Target, the UPF0098 protein of Nonomuraea glycinis: MLAMLASTGCTAFFGRSEASEIARINVSSPDLREGKPLPRQHSCKGREGSPALRWSSQPLSKAKSIAIVVDSHTPSTSAVHWVLYNIPATTTELGPDSAESLPEGSSQAKVTSSKVGYEPPCNDKGTYRFSVYTLSARVDVQEGASLSEILKKIADKTIARGRLTVVDIE

Starting minibinder, 77 residues: RKEEFEKFFKKLLKKKSKKVSGKGVSEETKEKILEDLKKEFKNDLKKLGFKVEDFFDFIETYPEAIDFFDEIIELRQ

The site combines a largely hydrophobic patch (target Tyr133, Leu151, Ile154, Ala155), a basic cluster (target Arg129, Arg161, Arg163) and a mostly polar stretch from target His73 to Ser78. The binder meets it mainly with helices 3 and 4. All structures and outcomes here are computed, and none is measured.

## Round 1: Three glutamates

With Glu27→Lys, Glu64→Lys and Glu74→Asp, the design scores below the start. On binder helix 4, Lys64 gains packing against target Thr77 and Ser78, while position 27 stays out of steady contact. The shorter Asp74 keeps the salt bridge to target Arg161 but no longer packs against it, which may be part of the cost.

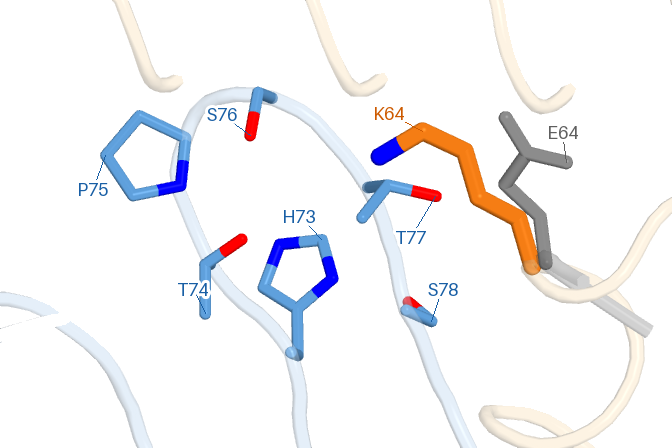
Glu64→Lys, with the old side chain gray, the new one orange and target His73 through Ser78 blue. Throughout, dashed lines are the polar contacts of just the one model drawn; some don't hold up in repeat predictions, and the text doesn't count them.

## Round 2: Position 53 and the C-terminus

Predicted affinity falls sharply with Glu53→Asp, Arg76→His and Gln77→Arg. Binder Asp53 gains a salt bridge to target Lys152, and binder Arg77 a hydrogen bond to the backbone of target Thr158. However, His76 gives up arginine's packing on target Ala155 and Asp156 and its salt bridge to the latter, possibly loosening the end of helix 4.

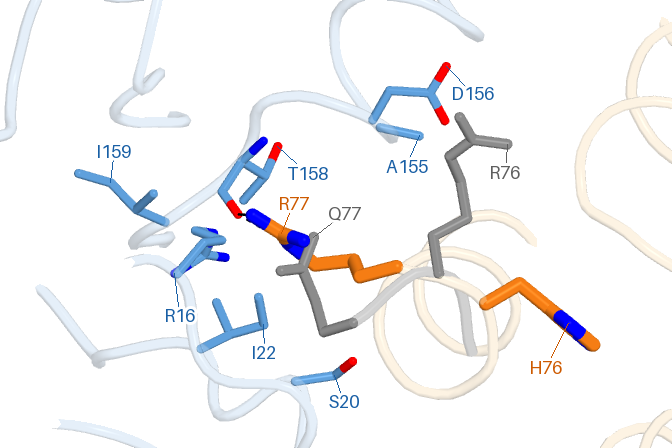
Gln77→Arg and Arg76→His near target Ile22, Ala155, Asp156 and Thr158.

## Round 3: Helix 1 and position 76

Ser17→Gln, Val20→Ala and Arg76→Met together score above the start, and all three carry forward. Binder Met76 still lies against target Ala155 and Asp156, suggesting that a long, flexible side chain can serve here without a salt bridge. Helix 1 merely trades a glancing contact with target Pro75 for one with Ser76. No single mutation can take the credit.

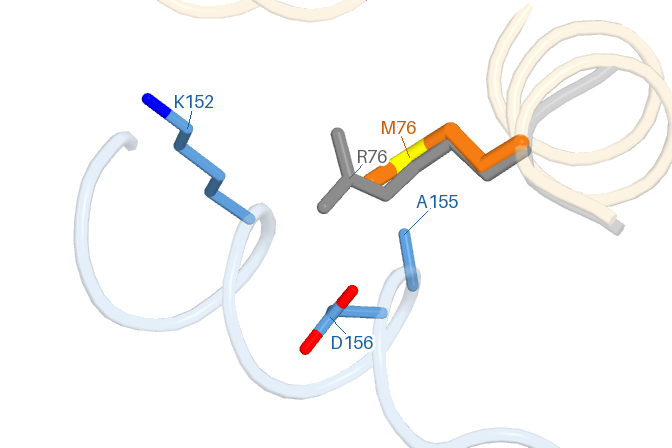
Arg76→Met beside target Lys152, Ala155 and Asp156.

## Round 4: Two leucines and an asparagine

Phe56→Leu, Pro63→Leu and Glu74→Asn score far below the best design so far. The variant cannot be placed reliably, so only the old contacts offer clues. Leucine may cover target Leu151, Lys152 and Ala155 less well than binder Phe56 does, and neutral Asn74 cannot form the salt bridge to target Arg161.

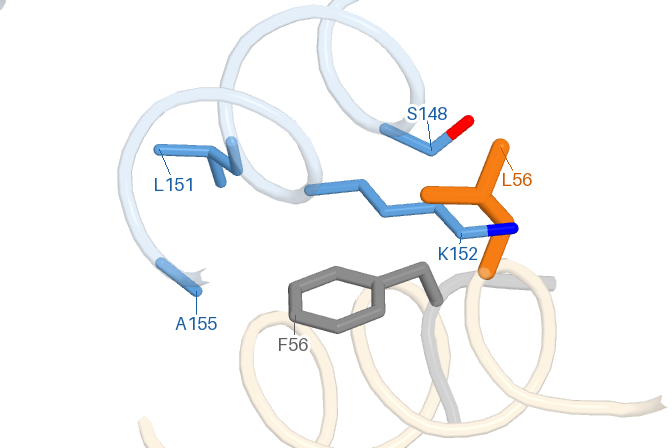
Phe56→Leu, overlaid on the earlier pose, near target Leu151, Lys152 and Ala155.

## Round 5: Three leucines and a lysine

After Ile59→Leu, Glu64→Lys, Asp67→Leu and Phe69→Leu, predicted affinity falls steeply. Binder Phe69 nestles among target Tyr133, Leu151, Ile154 and Ala155, whereas leucine only grazes this patch and probably underfills it. Binder Leu67 also exchanges hydrogen bonds to target His73 and Ser78 for packing on that histidine, so the cause is not isolated.

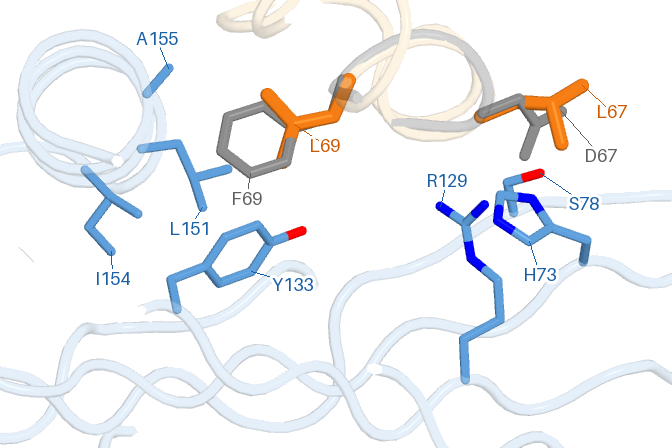
Phe69→Leu and Asp67→Leu with target His73, Ser78, Tyr133 and Leu151.

## Round 6: Helices 3 and 4

The variant with Glu53→Asp, Phe58→Ile, Pro63→Lys and Met76→Arg scores far below the round 3 design. No dependable binding mode emerges. The starting binder tolerates Arg76, so that reversion alone seems insufficient. Binder Phe58 and Pro63 have little or no target contact and might instead support the fold, but the contacts leave this unexplained.

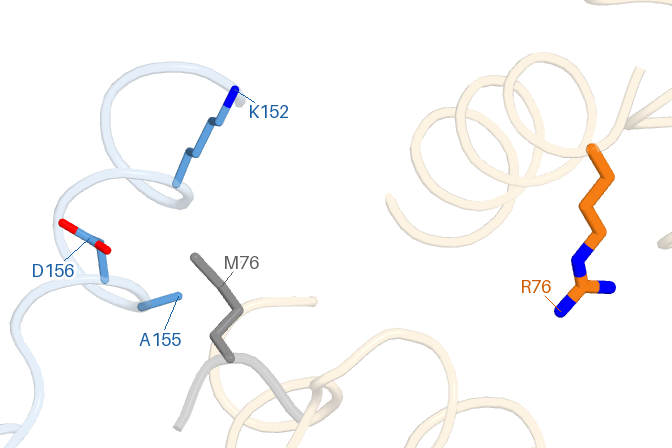
Met76→Arg, superimposed on the earlier pose, near target Ala155 and Asp156.

## Round 7: Two arginines and a glutamine

Lys16→Arg, Glu64→Gln and Glu74→Arg bring a large fall in predicted affinity. Binder Arg74 puts a positive charge beside target Arg161, replacing a salt bridge with likely repulsion. Binder position 16 also loses its hydrogen bond to target His73, while Gln64 picks up packing on target Thr77.

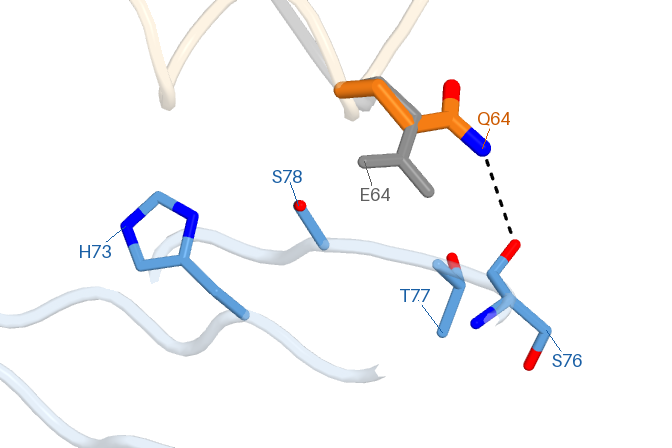
Glu64→Gln alongside target His73, Ser76, Thr77 and Ser78.

## Round 8: Along helix 4

Glu64→Asn, Phe69→Lys and Ile73→Phe leave the design scoring far below the best so far. Its placement is uncertain, but Lys69 would bring a charge into the target's hydrophobic patch, where shedding water is costly. Phenylalanine may also crowd the space that binder Ile73 fills between target Ile22, Tyr133, Ala155 and Thr158.

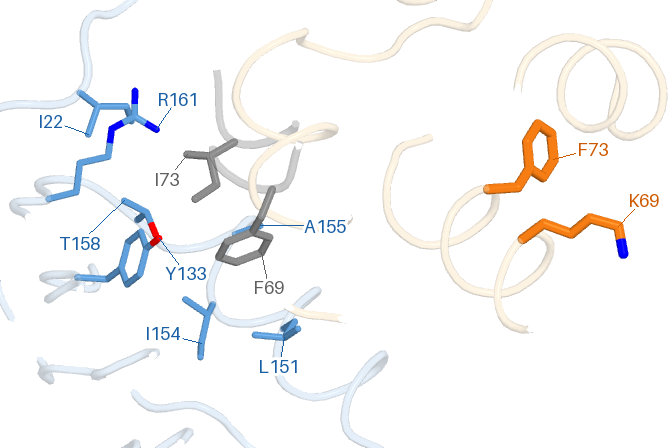
Ile73→Phe and Phe69→Lys, overlaid on the earlier pose, with target Ile22, Tyr133 and Ala155.

## Round 9: Positions 16, 63, 69 and 76

Predicted affinity falls a long way with Lys16→Tyr, Pro63→Asn, Phe69→Lys and Met76→Glu. Again there is no trustworthy pose, and again lysine replaces the binder's ring at 69. Binder Glu76 would also face target Asp156, a plausible source of repulsion.

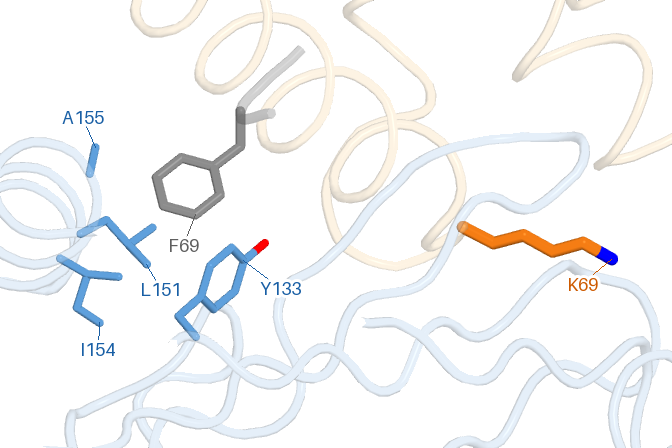
Phe69→Lys, placed on the earlier pose, among target Tyr133, Leu151, Ile154 and Ala155.

## Round 10: Positions 16, 59 and 76

Combining Lys16→Tyr, Ile59→Leu and Met76→Ala scores below the round 3 design. Binder Ala76 hardly reaches target Ala155 and Asp156, consistent with a need for length there. The other two contacts also thin out: Tyr16 only brushes target His73, where lysine makes a hydrogen bond, and Leu59 only skims target Leu151.

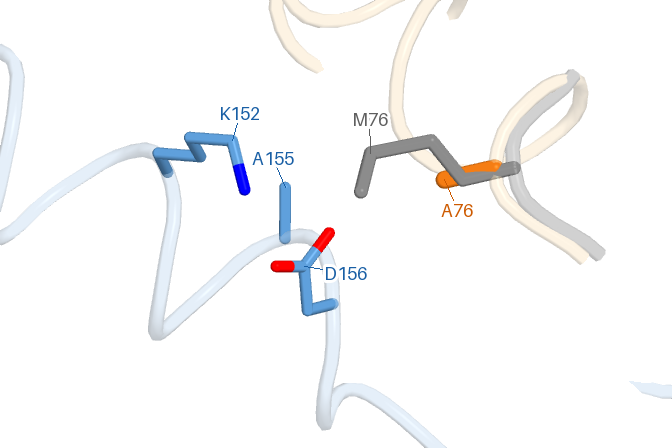
Met76→Ala next to target Lys152, Ala155 and Asp156.

## Round 11: Two tyrosines and two leucines

With Lys16→Tyr, Asp54→Tyr, Ile59→Leu and Asp67→Leu, predicted affinity rises, and all four join the best design so far. Binder Leu67 gives up aspartate's hydrogen bonds to target His73 and Ser78, but rests against that histidine and makes a backbone hydrogen bond to target Arg129. Binder Tyr16, Gln17 and Ala20 settle onto target Pro75, a good nonpolar partner for a ring. Leu59 maintains packing on target Leu151, and binder Tyr54 makes no lasting contact.

Three of these mutations appear in earlier losing sets, each of which also shrinks binder Phe69 or Met76. A poor combination therefore need not condemn every member.

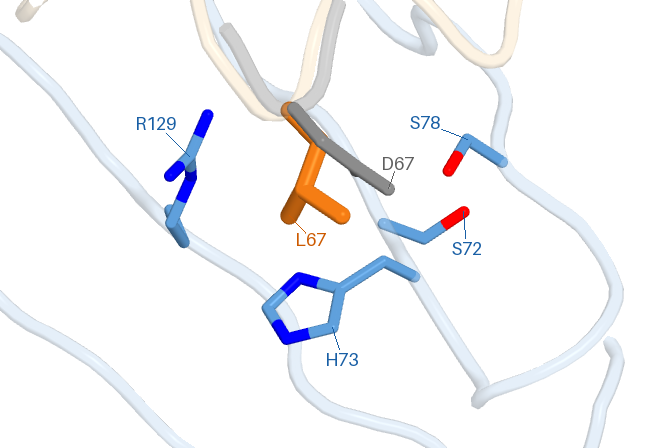
Asp67→Leu with target Ser72, His73, Ser78 and Arg129.

## Round 12: Three charged positions

Glu27→Lys, Lys38→Gly and Glu64→Lys score far below the round 11 design. On paper, the first two relieve like-charge pairings, at 27 with target Asp168 and at 38 with target Arg129 and Arg163. Yet no convincing complex is predicted, and the contacts do not say why. Glu64→Lys recurs from rounds 1 and 5, which is suggestive, although it is never alone.

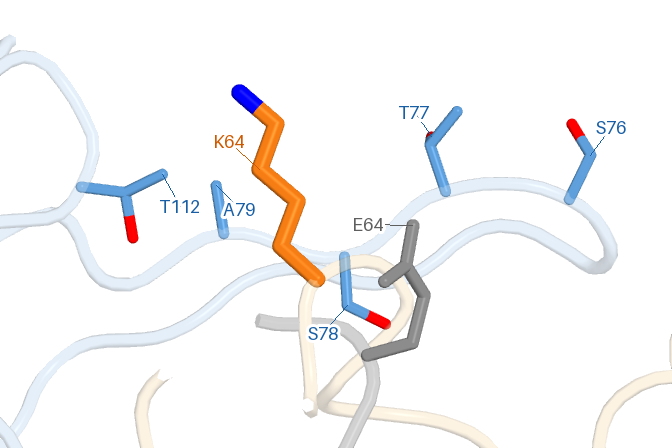
Glu64→Lys, overlaid on the earlier pose, near target Ser76, Thr77 and Ser78.

## Round 13: Across three helices

Lys46→Gln, Glu60→Gly and Ile72→Trp make predicted affinity fall sharply. Each removes something: Gln46 leaves target Gly15, Gly60 loses the hydrogen bond to target Ser146 and most contact with Ser148, and Trp72 drops isoleucine's packing on target Phe14. The losses around target Phe14 and Gly15 hint that this loop helps hold the binder.

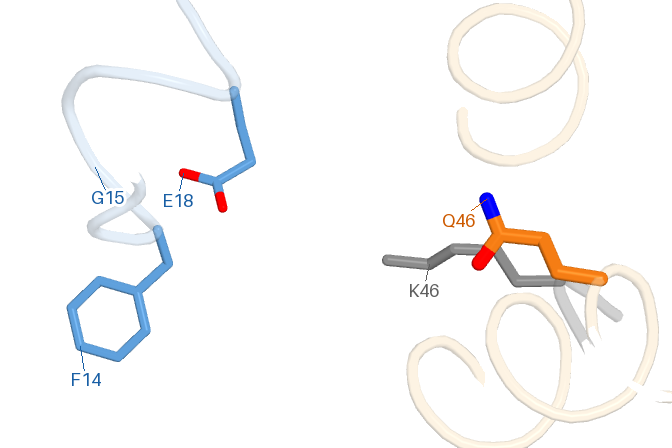
Lys46→Gln near target Phe14, Gly15 and Glu18.

## Round 14: Helix 2 and position 53

Predicted affinity is essentially unchanged by Lys30→Gln, Lys38→Gly and Glu53→Asp, so they are not kept. Gln30 leans on target Pro75, Gly38 removes a positive charge near the target's arginines, and Asp53 forms a salt bridge with target Lys152. These gains may be offset as binder Leu59 loses its packing on target Leu151, and Leu67 its backbone bond to target Arg129.

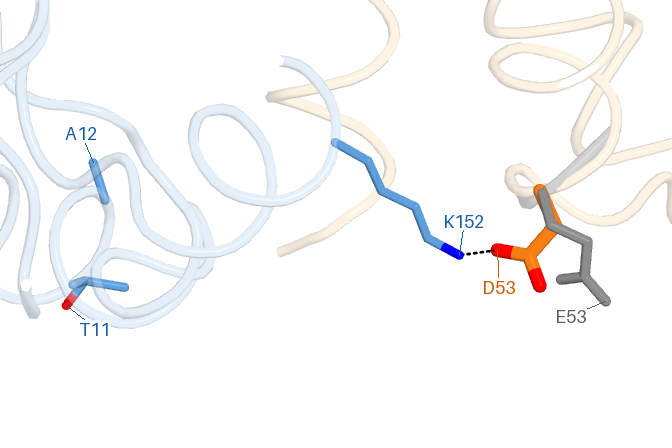
Glu53→Asp with target Thr11, Ala12 and Lys152.

## Round 15: Two amides and a tyrosine

A design carrying Phe56→Gln, Glu60→Asn and Ile72→Tyr scores far below the best so far. Polar Gln56 retains contact with target Lys152 but loses Leu151, and Tyr72 meets target Ala155 instead of Phe14. The hydrogen bond from binder position 60 shifts from target Ser146 to Ser148. Lost hydrophobic packing is a reasonable explanation.

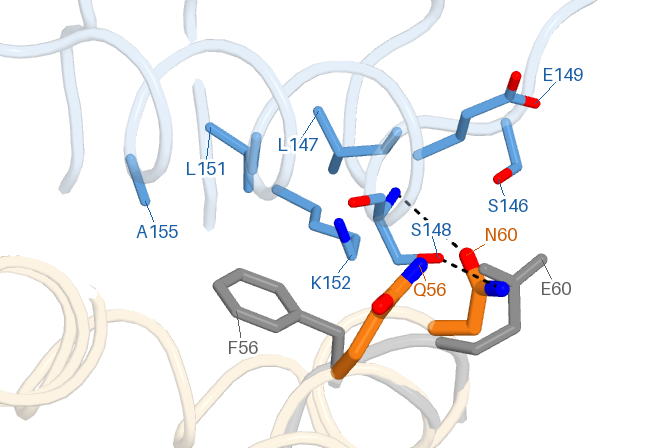
Phe56→Gln and Glu60→Asn beside target Ser146, Ser148, Leu151 and Lys152.

## Round 16: Two phenylalanines and position 64

Predicted affinity falls with Phe55→Tyr, Phe56→Tyr and Glu64→Leu. Binder Leu64 spreads over target Pro75, Ser76 and Thr77 and adds a backbone hydrogen bond to Ser78. Meanwhile, Tyr55 loses a faint contact with target Phe14, and Tyr56 loses both packing on target Leu151 and the backbone bond to target Ser148. Even one added hydroxyl may be unwelcome at 56.

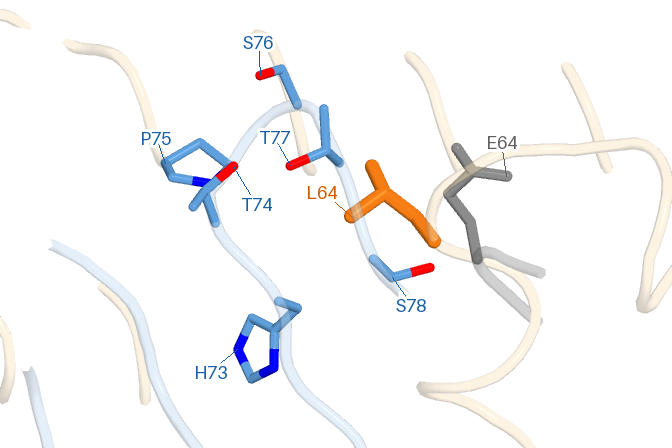
Glu64→Leu alongside target His73 through Ser78.

## The final design

The round 11 design is the best overall and scores far above the start, with a confidently predicted interface. It carries Lys16→Tyr, Ser17→Gln, Val20→Ala, Asp54→Tyr, Ile59→Leu, Asp67→Leu and Arg76→Met.

Final sequence: RKEEFEKFFKKLLKKYQKKASGKGVSEETKEKILEDLKKEFKNDLKKLGFKVEYFFDFLETYPEAILFFDEIIELMQ

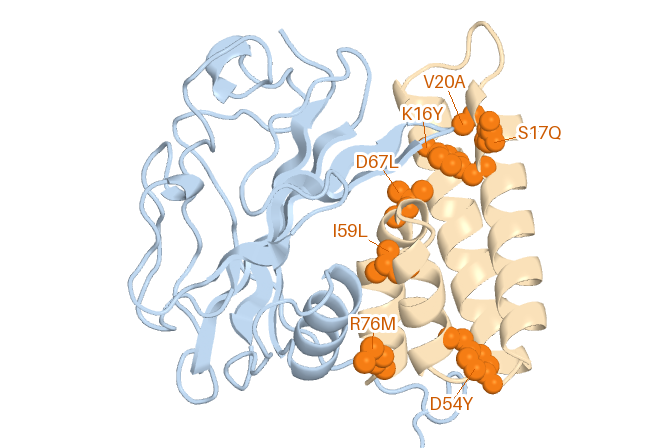
The final complex, with the target pale blue, the binder pale orange and side chains that differ from the start as orange spheres.

## What this target wants

Because mutations always come in groups, these preferences are inferences. The predictions favor nonpolar cover for the target's hydrophobic patch, from binder Phe56, Phe69 and Ile73, with a long side chain such as methionine at 76. They favor acids facing the target's Arg161, namely binder Glu74 and the never-varied Asp70. Around the edges, the favored design sets binder Leu67 on target His73, helix 1 on target Pro75, Ile72 on target Phe14 and Glu60 by target Ser146.

The predictions argue against smaller or more polar residues at binder positions 56 and 69, large aromatics at 72, a short side chain at 76, and positive charge at 74 or possibly 64. They favor keeping the central packing intact over trading it for new contacts at the rim.